# Mutating a minibinder against DNA polymerase III subunit chi

The target is the chi subunit of DNA polymerase III, the bacterial replicative polymerase, from Burkholderiales. The binder is an 85-residue, three-helix minibinder.

Target sequence, possibly one domain of the protein: MEERRRQGRDRATRAPAAGIPAWRVRCTGRRDEGTRQGSPQGAPGLSAVQASSTAEVAFHFNVPDRVDYTARLLRKAWGQGARCQVLAADEELAQIDDSLWLRFPGEFLAHSVDADPEAVRRRSPLHLGRLASAGVSVRIILDGGDPGELLHGVRRVIEVVGADEADRERARHRWRAYRQLGIEPQRHDLSGK

Starting binder: NEEIKKELRRLVKILKALAEYLKKKQEQLQSASEEEQEKIREQLEYAYDYLENLIERYEGSGKIGKVIVKAFKSKLQALRRRARQ

Here is the predicted structure of the unmutated complex.
């Protein structure tokens, strides 16, 4: 009956309506794997991540407000049906939680935190904390997590780096750790945008 | 205690977000095509299911406020019933 609507574009935003626990939303952007339109000019590229056997790592530098930036990344991921996990300090996770509920009026950006029941965590495409359910395809890192373990089972890792020296120093150590694992991280500088 | 107050404030925020979402979706339903209406209903059912599962966490804690939890569940069910009209 409604096949015409599905023909215009894949329904990457289709929510799980039937209570099926293995809900999946297509992560297809507007381009195929063989065509790279994601510019390295510092544009946020979360939605351009494709399913790949090898995880990509990107460092987003000079982010003036990491909490706000992360909330906006998560909103974009929500609209594209990506499953995301965020690792950050507890206070940053609480601020992101508030931002997702309060800063986008008229939207219901359902997400979970570690304190939520497993049933909520399993059904949430976005998770703030360590206890994410299976099927995470993107990890967003403000603080914590071992680079070697962060790469398992995901298509993309995004390191969100503020402009201050402490953040840059932590980013340098983590950048080297990814390279020792054989990963060549990508660089996105937010100051020129 | 402060932990209980924090969790109650969070639940109120989520219910407020749901109420604003419902209002926006109801406005969209007035001019939506049949396909869009079905998509909107699926989105709303997802939101209701999410909040229902979250409220179960508070109910299971056994903390003061079983009356409050029941009120939240009643409010949620009333919102859900209205959205199906």
């Amino acid at each position: 009956m409604e096949e015409r609507r599905r023909q215009g574009r894949d329904r990457a935003t289709r929510a799980p309506a039937a209570g099926i626990p293995a809900w999946r939303v297509r992560c297809t952007g507007r381009r195929d794997e063989g065509t790279r339109q994601g510019s390295p000019q510092g544009a946020p590229g979360l939605s351009a991540v494709q399913a790949s056997s090898t995880a990509e790592v990107a460092f987003h530098f000079n982010v003036p407000d990491r909490v706000d930036y992360t909330a906006r990344l998560l909103r974009k991921a929500w609209g594209q049906g990506a499953r995301c996990q965020v690792l950050a300090a507890d206070e940053e996770l609480a601020q992101i939680d508030d931002s997702l509920w309060l800063r986008f009026p008229g939207e219901f950006l359902a997400h979970s935190v570690d304190a939520d029941p497993e049933a909520v965590r399993r059904r949430s495409p976005l998770h703030l904390g360590r206890l994410a359910s299976a099927g995470v395809s993107v990890r967003i890192i403000l603080d914590g997590g071992d680079p070697g373990e962060l790469l398992h089972g995901v298509r993309r890792v995004i390191e969100v780096v503020g402009a201050d020296e402490a953040d840059r120093e932590r980013a340098r150590h983590r950048w080297r750790a990814y390279r020792q694992l054989g990963i060549e991280p990508q660089r996105h500088d937010l100051s020129g945008k | 205690n402060e932990e209980i107050k924090k969790e109650l404030r969070r639940l109120v925020k989520i219910l407020k977000a749901l109420a604003e979402y419902l209002k926006k979706k109801q406005e969209q339903l007035q001019s939506a095509s049949e396909e869009e209406q079905e998509k909107i209903r699926e989105q709303l059912e997802y939101a209701y299911d999410y909040l229902e599962n979250l409220i179960e966490r508070y109910e299971g804690s056994g903390k003061i406020g079983k009356v409050i939890v029941k009120a939240f569940k009643s409010k949620l069910q009333a919102l859900r019933r209205r959205a199906r009209q």

The site centres on target aromatics W101 and F108, flanked by the acids D97, D98 and D116 and a stretch from P117 to R123. Binder I14, A17, L18 and Y21 on helix 1 and A47 and Y50 on helix 2 cover the aromatics, while binder R10, K13 and R57 pair with the acids.

All structures and outcomes here are computed from predicted interfaces, not measured. Each step mutates the current lead, initially the starting binder, and is compared with it.

## Step 1: R10->K, Y21->R, E34->P, Y46->K

Incorporating these mutations is predicted to reduce affinity sharply. In the current lead, R10 forms salt bridges with target D97 and D116, Y21 lies against target E107 and F108, and Y46 meets target P16, A110 and R123. The variant cannot be placed reliably, so no single mutation takes the blame.

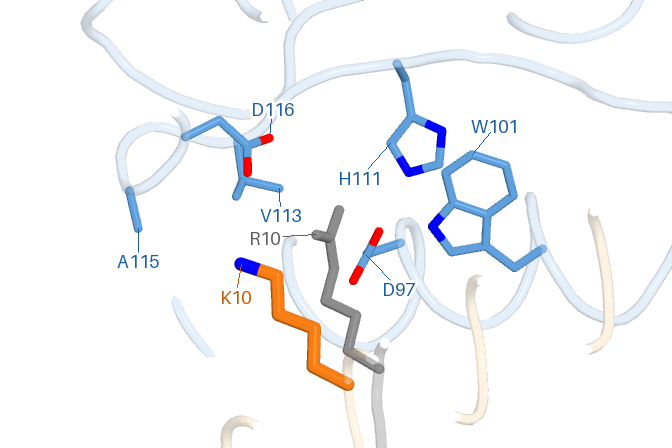
R10->K overlaid on the earlier pose, with the old side chain gray, the new one orange and target residues, including D97 and D116, blue. The close-ups each come from a single predicted structure, whose polar contacts are dashed; the discussion ignores those that don't recur across predictions.

## Step 2: A17->L, Y21->V, K39->Y, R57->T

My read of the prediction: probably a large loss in affinity. No dependable pose emerges. Leucine may crowd the spot where binder A17 meets target W101 and F108, while valine and threonine may fall short of their predecessors' partners. Removing binder K39 from beside the like-charged target R11 does not rescue the set.

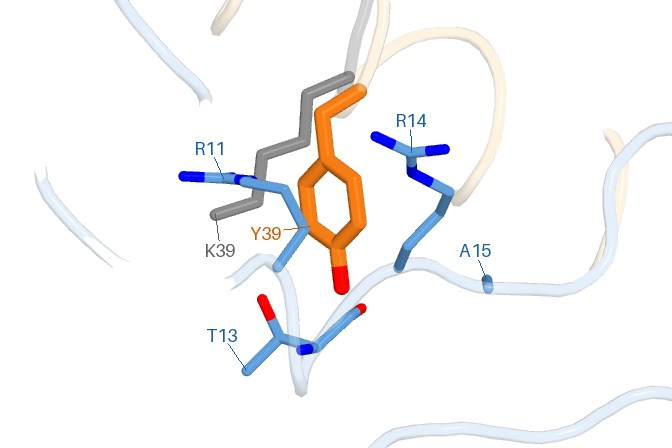
K39->Y overlaid on the earlier pose, near target R11 and R14.

## Step 3: E35->A, E36->D, N53->F, R57->M

When these mutations are introduced, the modelled complex is much weaker. Binder F53 gains contact with target A119 and V120, but M57 gives up the salt bridge to target D116 and A35 releases target R5. The pose moves, separating binder Y50 from target W101, perhaps because the new ring props helix 2 away.

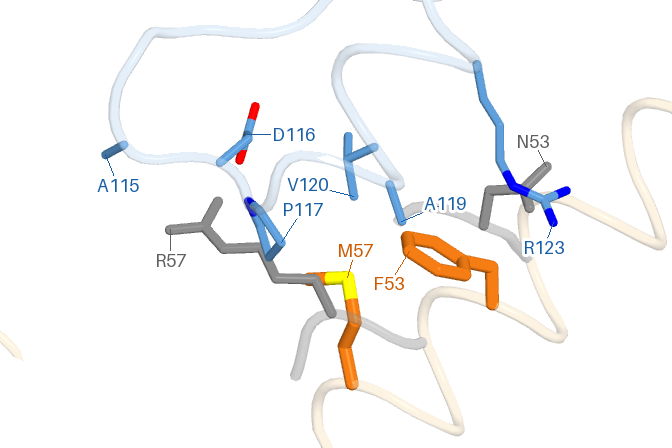
R57->M and N53->F, with target D116, P117, A119 and V120.

## Step 4: R10->D, E34->W, E35->K, Y46->I

This set is expected to lower affinity greatly. Aspartate at binder position 10 forfeits the salt bridges to target D97 and D116, and plausibly repels those acids. Binder positions 35 and 46 also lose their former partners as the pose adjusts, so the cause may be shared.

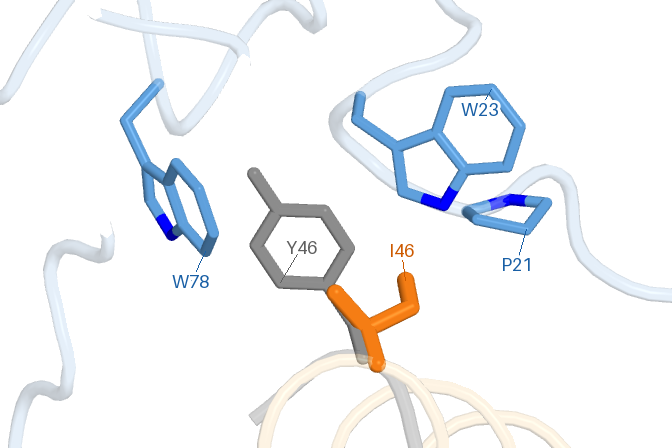
Y46->I near target P21, W23 and W78, with the old binder overlaid on the new pose.

## Step 5: I14->E, K24->A, A47->V, R57->K

The computed verdict here is probably a steep drop in affinity. Binder I14 rests on target W101 and F108, where burying a glutamate should be costly, and valine adds bulk where binder A47 meets target F108. Without a trustworthy pose, both explanations remain inferences.

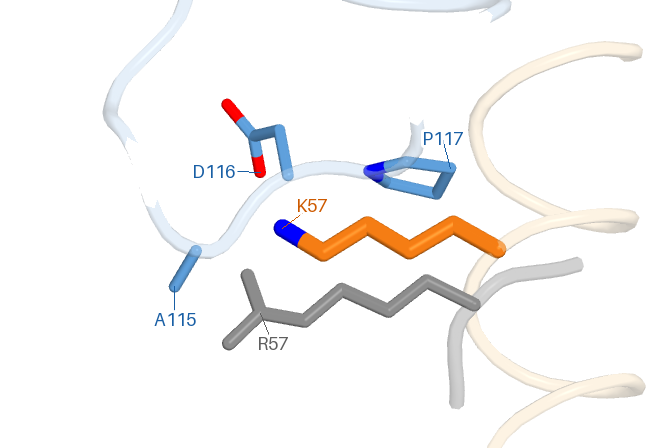
R57->K overlaid on the earlier pose, beside target A115, D116 and P117.

## Step 6: V12->Q, I14->A, Y21->Q, E34->P

With these mutations, the predicted complex is far weaker. Its arrangement is uncertain, but shrinking binder I14 and replacing the Y21 ring would both strip nonpolar cover from target F108. Binder V12 and E34 have little or no target contact to lose.

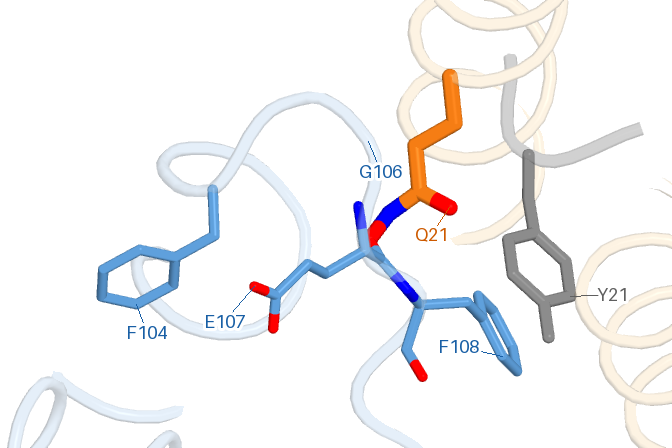
Y21->Q, with target F104, G106, E107 and F108.

## Step 7: I14->V, A17->P, E20->D, Y50->K

Making these changes is predicted to cut affinity severely. Binder Y50 nestles among target W101, F108, A110, H111 and V120 and hydrogen-bonds to the H111 backbone, a role lysine is unlikely to fill. Proline at position 17 may also disrupt binder helix 1. No reliable pose is available to separate these possibilities.

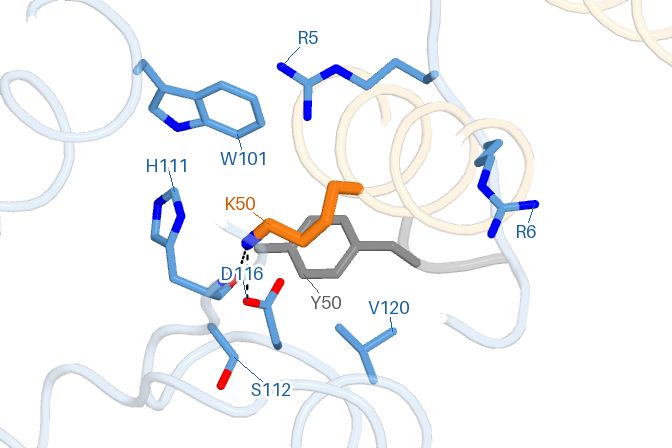
Y50->K, with target W101, H111, D116 and V120.

## Step 8: Y46->K

My read on this mutation: probably a gain in predicted affinity. Binder Y46 touches target P16 and A110 and hydrogen-bonds to the backbone of target R123, whereas K46 has no lasting partner in the adjusted pose. The contacts do not explain the gain. This variant becomes the current lead, and it shows that Y46->K alone does not account for step 1.

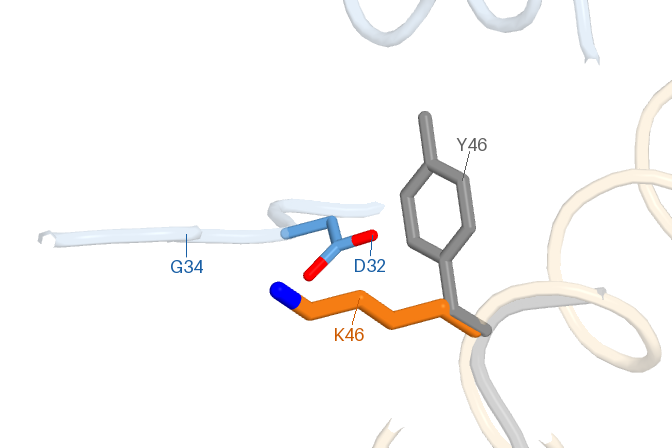
Y46->K near target D32 and G34, with the old binder overlaid on the new pose.

## Step 9: D49->N, L51->R, R57->K, K73->L

Once these mutations are in, the modelled complex is much weaker. In the current lead, L51 leans on target F108, and arginine abandons that nonpolar contact. Binder K57 hydrogen-bonds to the backbone of target A115 but, despite its charge, drops the salt bridge to target D116. Either loss could contribute.

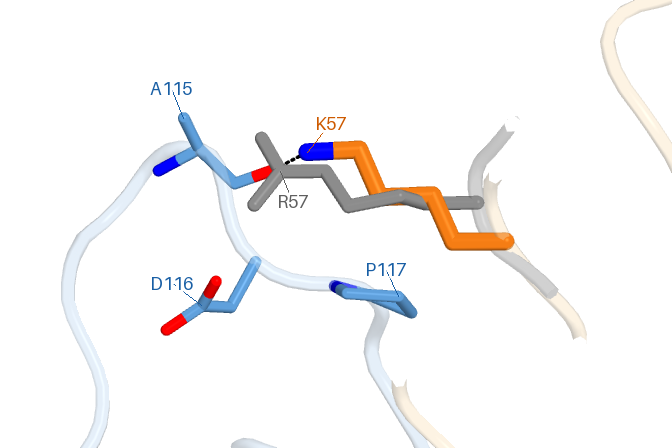
R57->K beside target A115, D116 and P117, with the old binder overlaid on the new pose.

## Step 10: I14->P

Incorporating this proline is expected to reduce affinity. Binder position 14 keeps target W101 but no longer reaches F108, and binder Y50 slips off target V120. Reduced nonpolar contact, or proline's strain on the helix, may explain the cost in this setting.

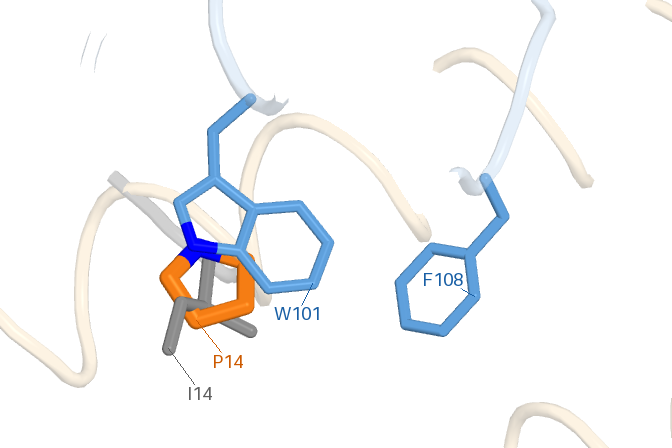
I14->P, with target W101 and F108.

## Step 11: E7->P, N53->F, R57->L, E59->D

The prediction points to a probable large loss in affinity. Binder F53 settles against target A119, V120 and R123, L57 loses the salt bridge to target D116, and the binder docks differently. As in step 3, a large ring at position 53 adds local contact without a better overall result.

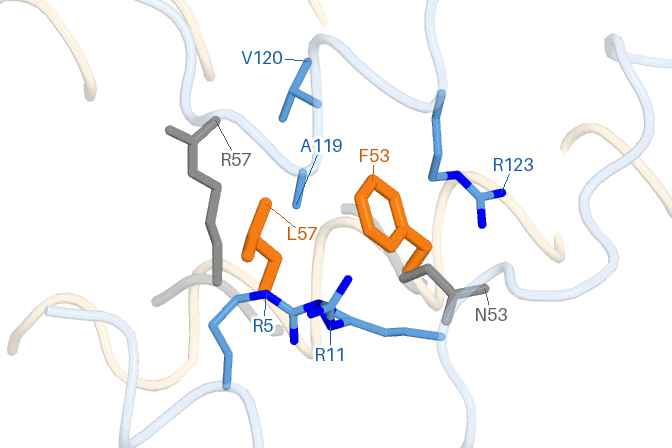
R57->L and N53->F near target A119, V120 and R123, with the old binder overlaid on the new pose.

## Step 12: R10->L

When this leucine is introduced, the computed complex is far weaker. Binder R10's salt bridges to target D97 and D116 give way to a glancing touch on target W101, and binder K13 loses its packing against target D98. This isolated mutation suggests that the acidic patch needs a positive partner, in line with step 4.

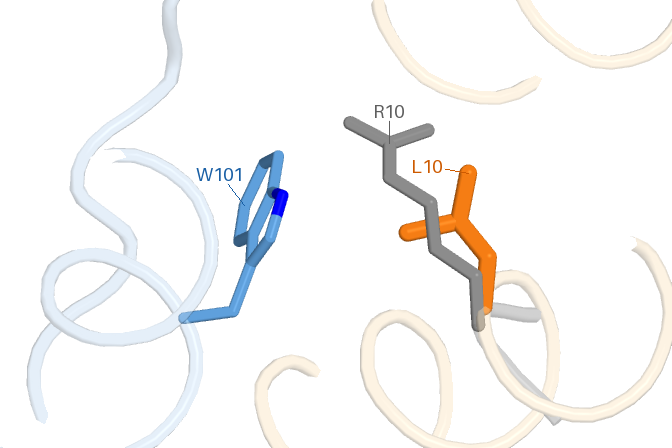
R10->L beside target W101, with the old binder overlaid on the new pose.

## Step 13: E7->L, E20->Q, G60->F, S61->F

Adding these mutations is predicted to lower affinity substantially. Binder position 20 loses its contact with target P105, and none of the new side chains finds a steady partner. Binder Y50 and R57 leave target V120 and A115, respectively. Phenylalanines in the loop after binder helix 2, one replacing a flexible glycine, may disturb that helix's seating.

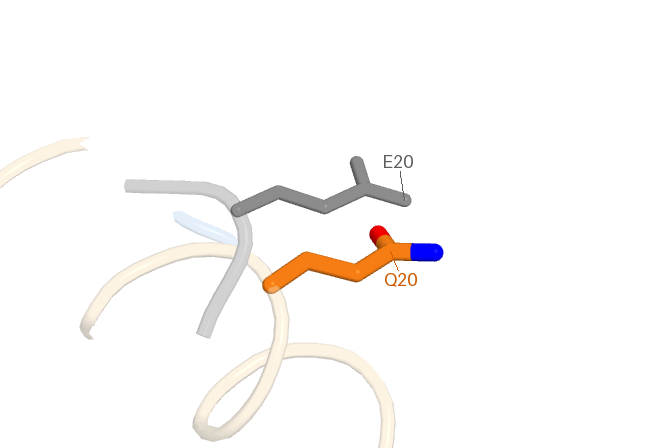
E20->Q with the old binder overlaid on the new pose, and no target residue near enough to draw.

## Step 14: N53->A, E56->D, K70->Q, R80->W

My read on this set: probably higher modelled affinity. Binder N53 only grazes target A119, V120 and R123, whereas the small, helix-friendly alanine fits against them. On binder helix 3, W80 reaches target A22 and W23, where arginine had no steady contact. Binder E45 and Y48 also meet target W23 as the pose moves.

Binder D56 and Q70 make little or no contact, so A53 and W80 are the likelier contributors, though neither is isolated. All four mutations enter the current lead.

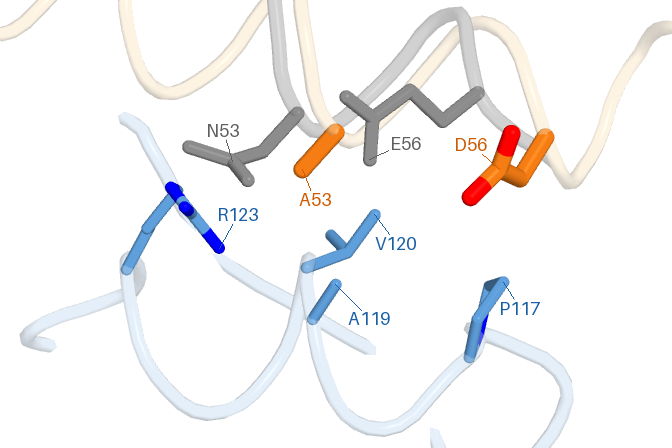
N53->A and E56->D near target P117, A119, V120 and R123, with the old binder overlaid on the new pose.

## Step 15: A17->E, Y21->T, A47->E, A53->W

With these in place, the predicted complex is much weaker. No credible pose results. Binder A17 and A47 face target W101 and F108, respectively, which are poor neighbours for glutamate. Threonine removes the ring at binder position 21, and tryptophan probably overfills the space at position 53.

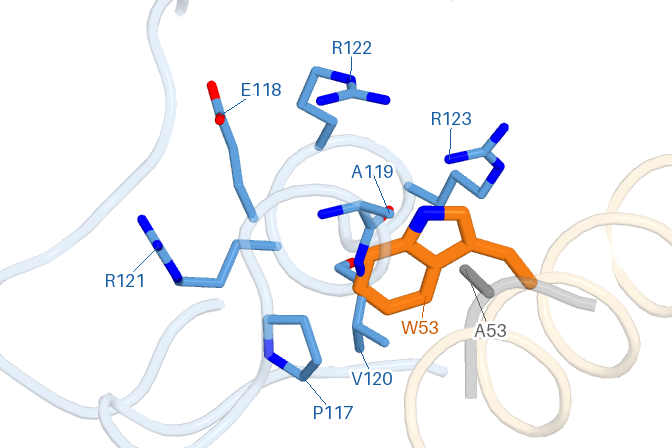
A53->W overlaid on the earlier pose, with target P117 through R123.

## Step 16: I14->P, Y48->F, R57->M, S61->K

Incorporating these mutations is predicted to boost affinity. Binder P14 again keeps only target W101, M57 retains target P117 without the D116 salt bridge, F48 merely brushes target W23, and K61 has no steady partner. Elsewhere, binder R10 loses target D97, but binder K13, A17 and L76 gain target W101, F108 and W23, respectively.

This reseating on the aromatics may outweigh the losses. Since I14->P is unfavourable alone in step 10, its cost appears to be offset or to depend on context. All four mutations join the current lead.

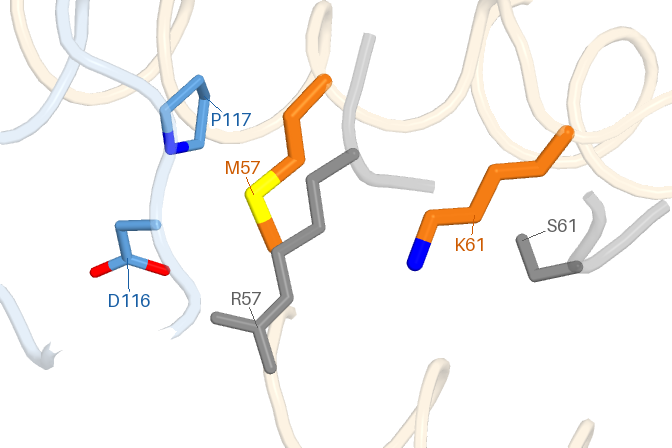
R57->M and S61->K near target D116 and P117, with the old binder overlaid on the new pose.

## Step 17: Y21->R

The computed reading is probably a large loss in affinity. Binder R21 still touches target E107 and F108, yet the binder adopts a different pose. The unchanged partners do not explain the loss, though tyrosine's rigid ring may hold an orientation that flexible arginine cannot.

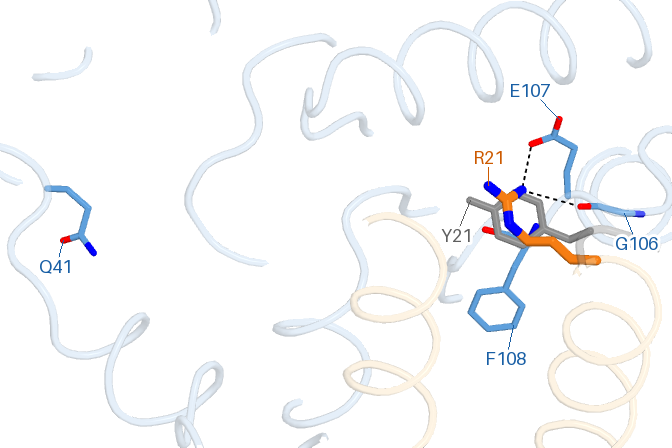
Y21->R, with target Q41, G106, E107 and F108.

## The resulting design and what the target favors

The step 16 design is the best overall, with a confidently modelled interface and far better predicted binding than the start. It carries I14->P, Y46->K, Y48->F, N53->A, E56->D, R57->M, S61->K, K70->Q and R80->W.

Final binder: NEEIKKELRRLVKPLKALAEYLKKKQEQLQSASEEEQEKIREQLEKAFDYLEALIDMYEGKGKIGKVIVQAFKSKLQALWRRARQ

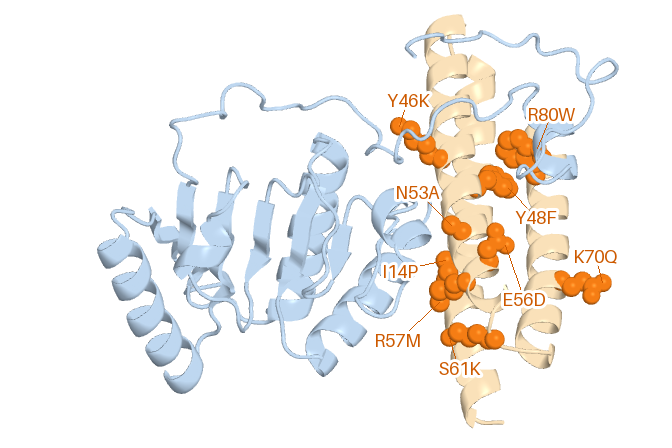
The final complex, with the target pale blue, the binder pale orange and side chains that differ from the start as orange spheres.

The predictions favor nonpolar cover over target W101 and F108: aromatic binder Y21 and Y50, leucine at position 18, and small alanines at 17 and 47. Beside this core, they favor positive binder R10 and K13, facing target D116 and D98. Single mutations support keeping R10 and Y21, while the other assignments rest on contacts and combined changes.

At the edges, the models favor a small residue at binder position 53 against target A119 and R123, and hydrophobic binder L76 and W80 against target W23. Binder acids D49 and E52 pair with target R24. Binder position 46 does better as lysine than tyrosine, and position 57 can do without its salt bridge in some settings.

The predictions argue against removing the arginine at binder position 10 or the rings at 21 and 50, placing charges at 14, 17 or 47, and adding bulk at 53.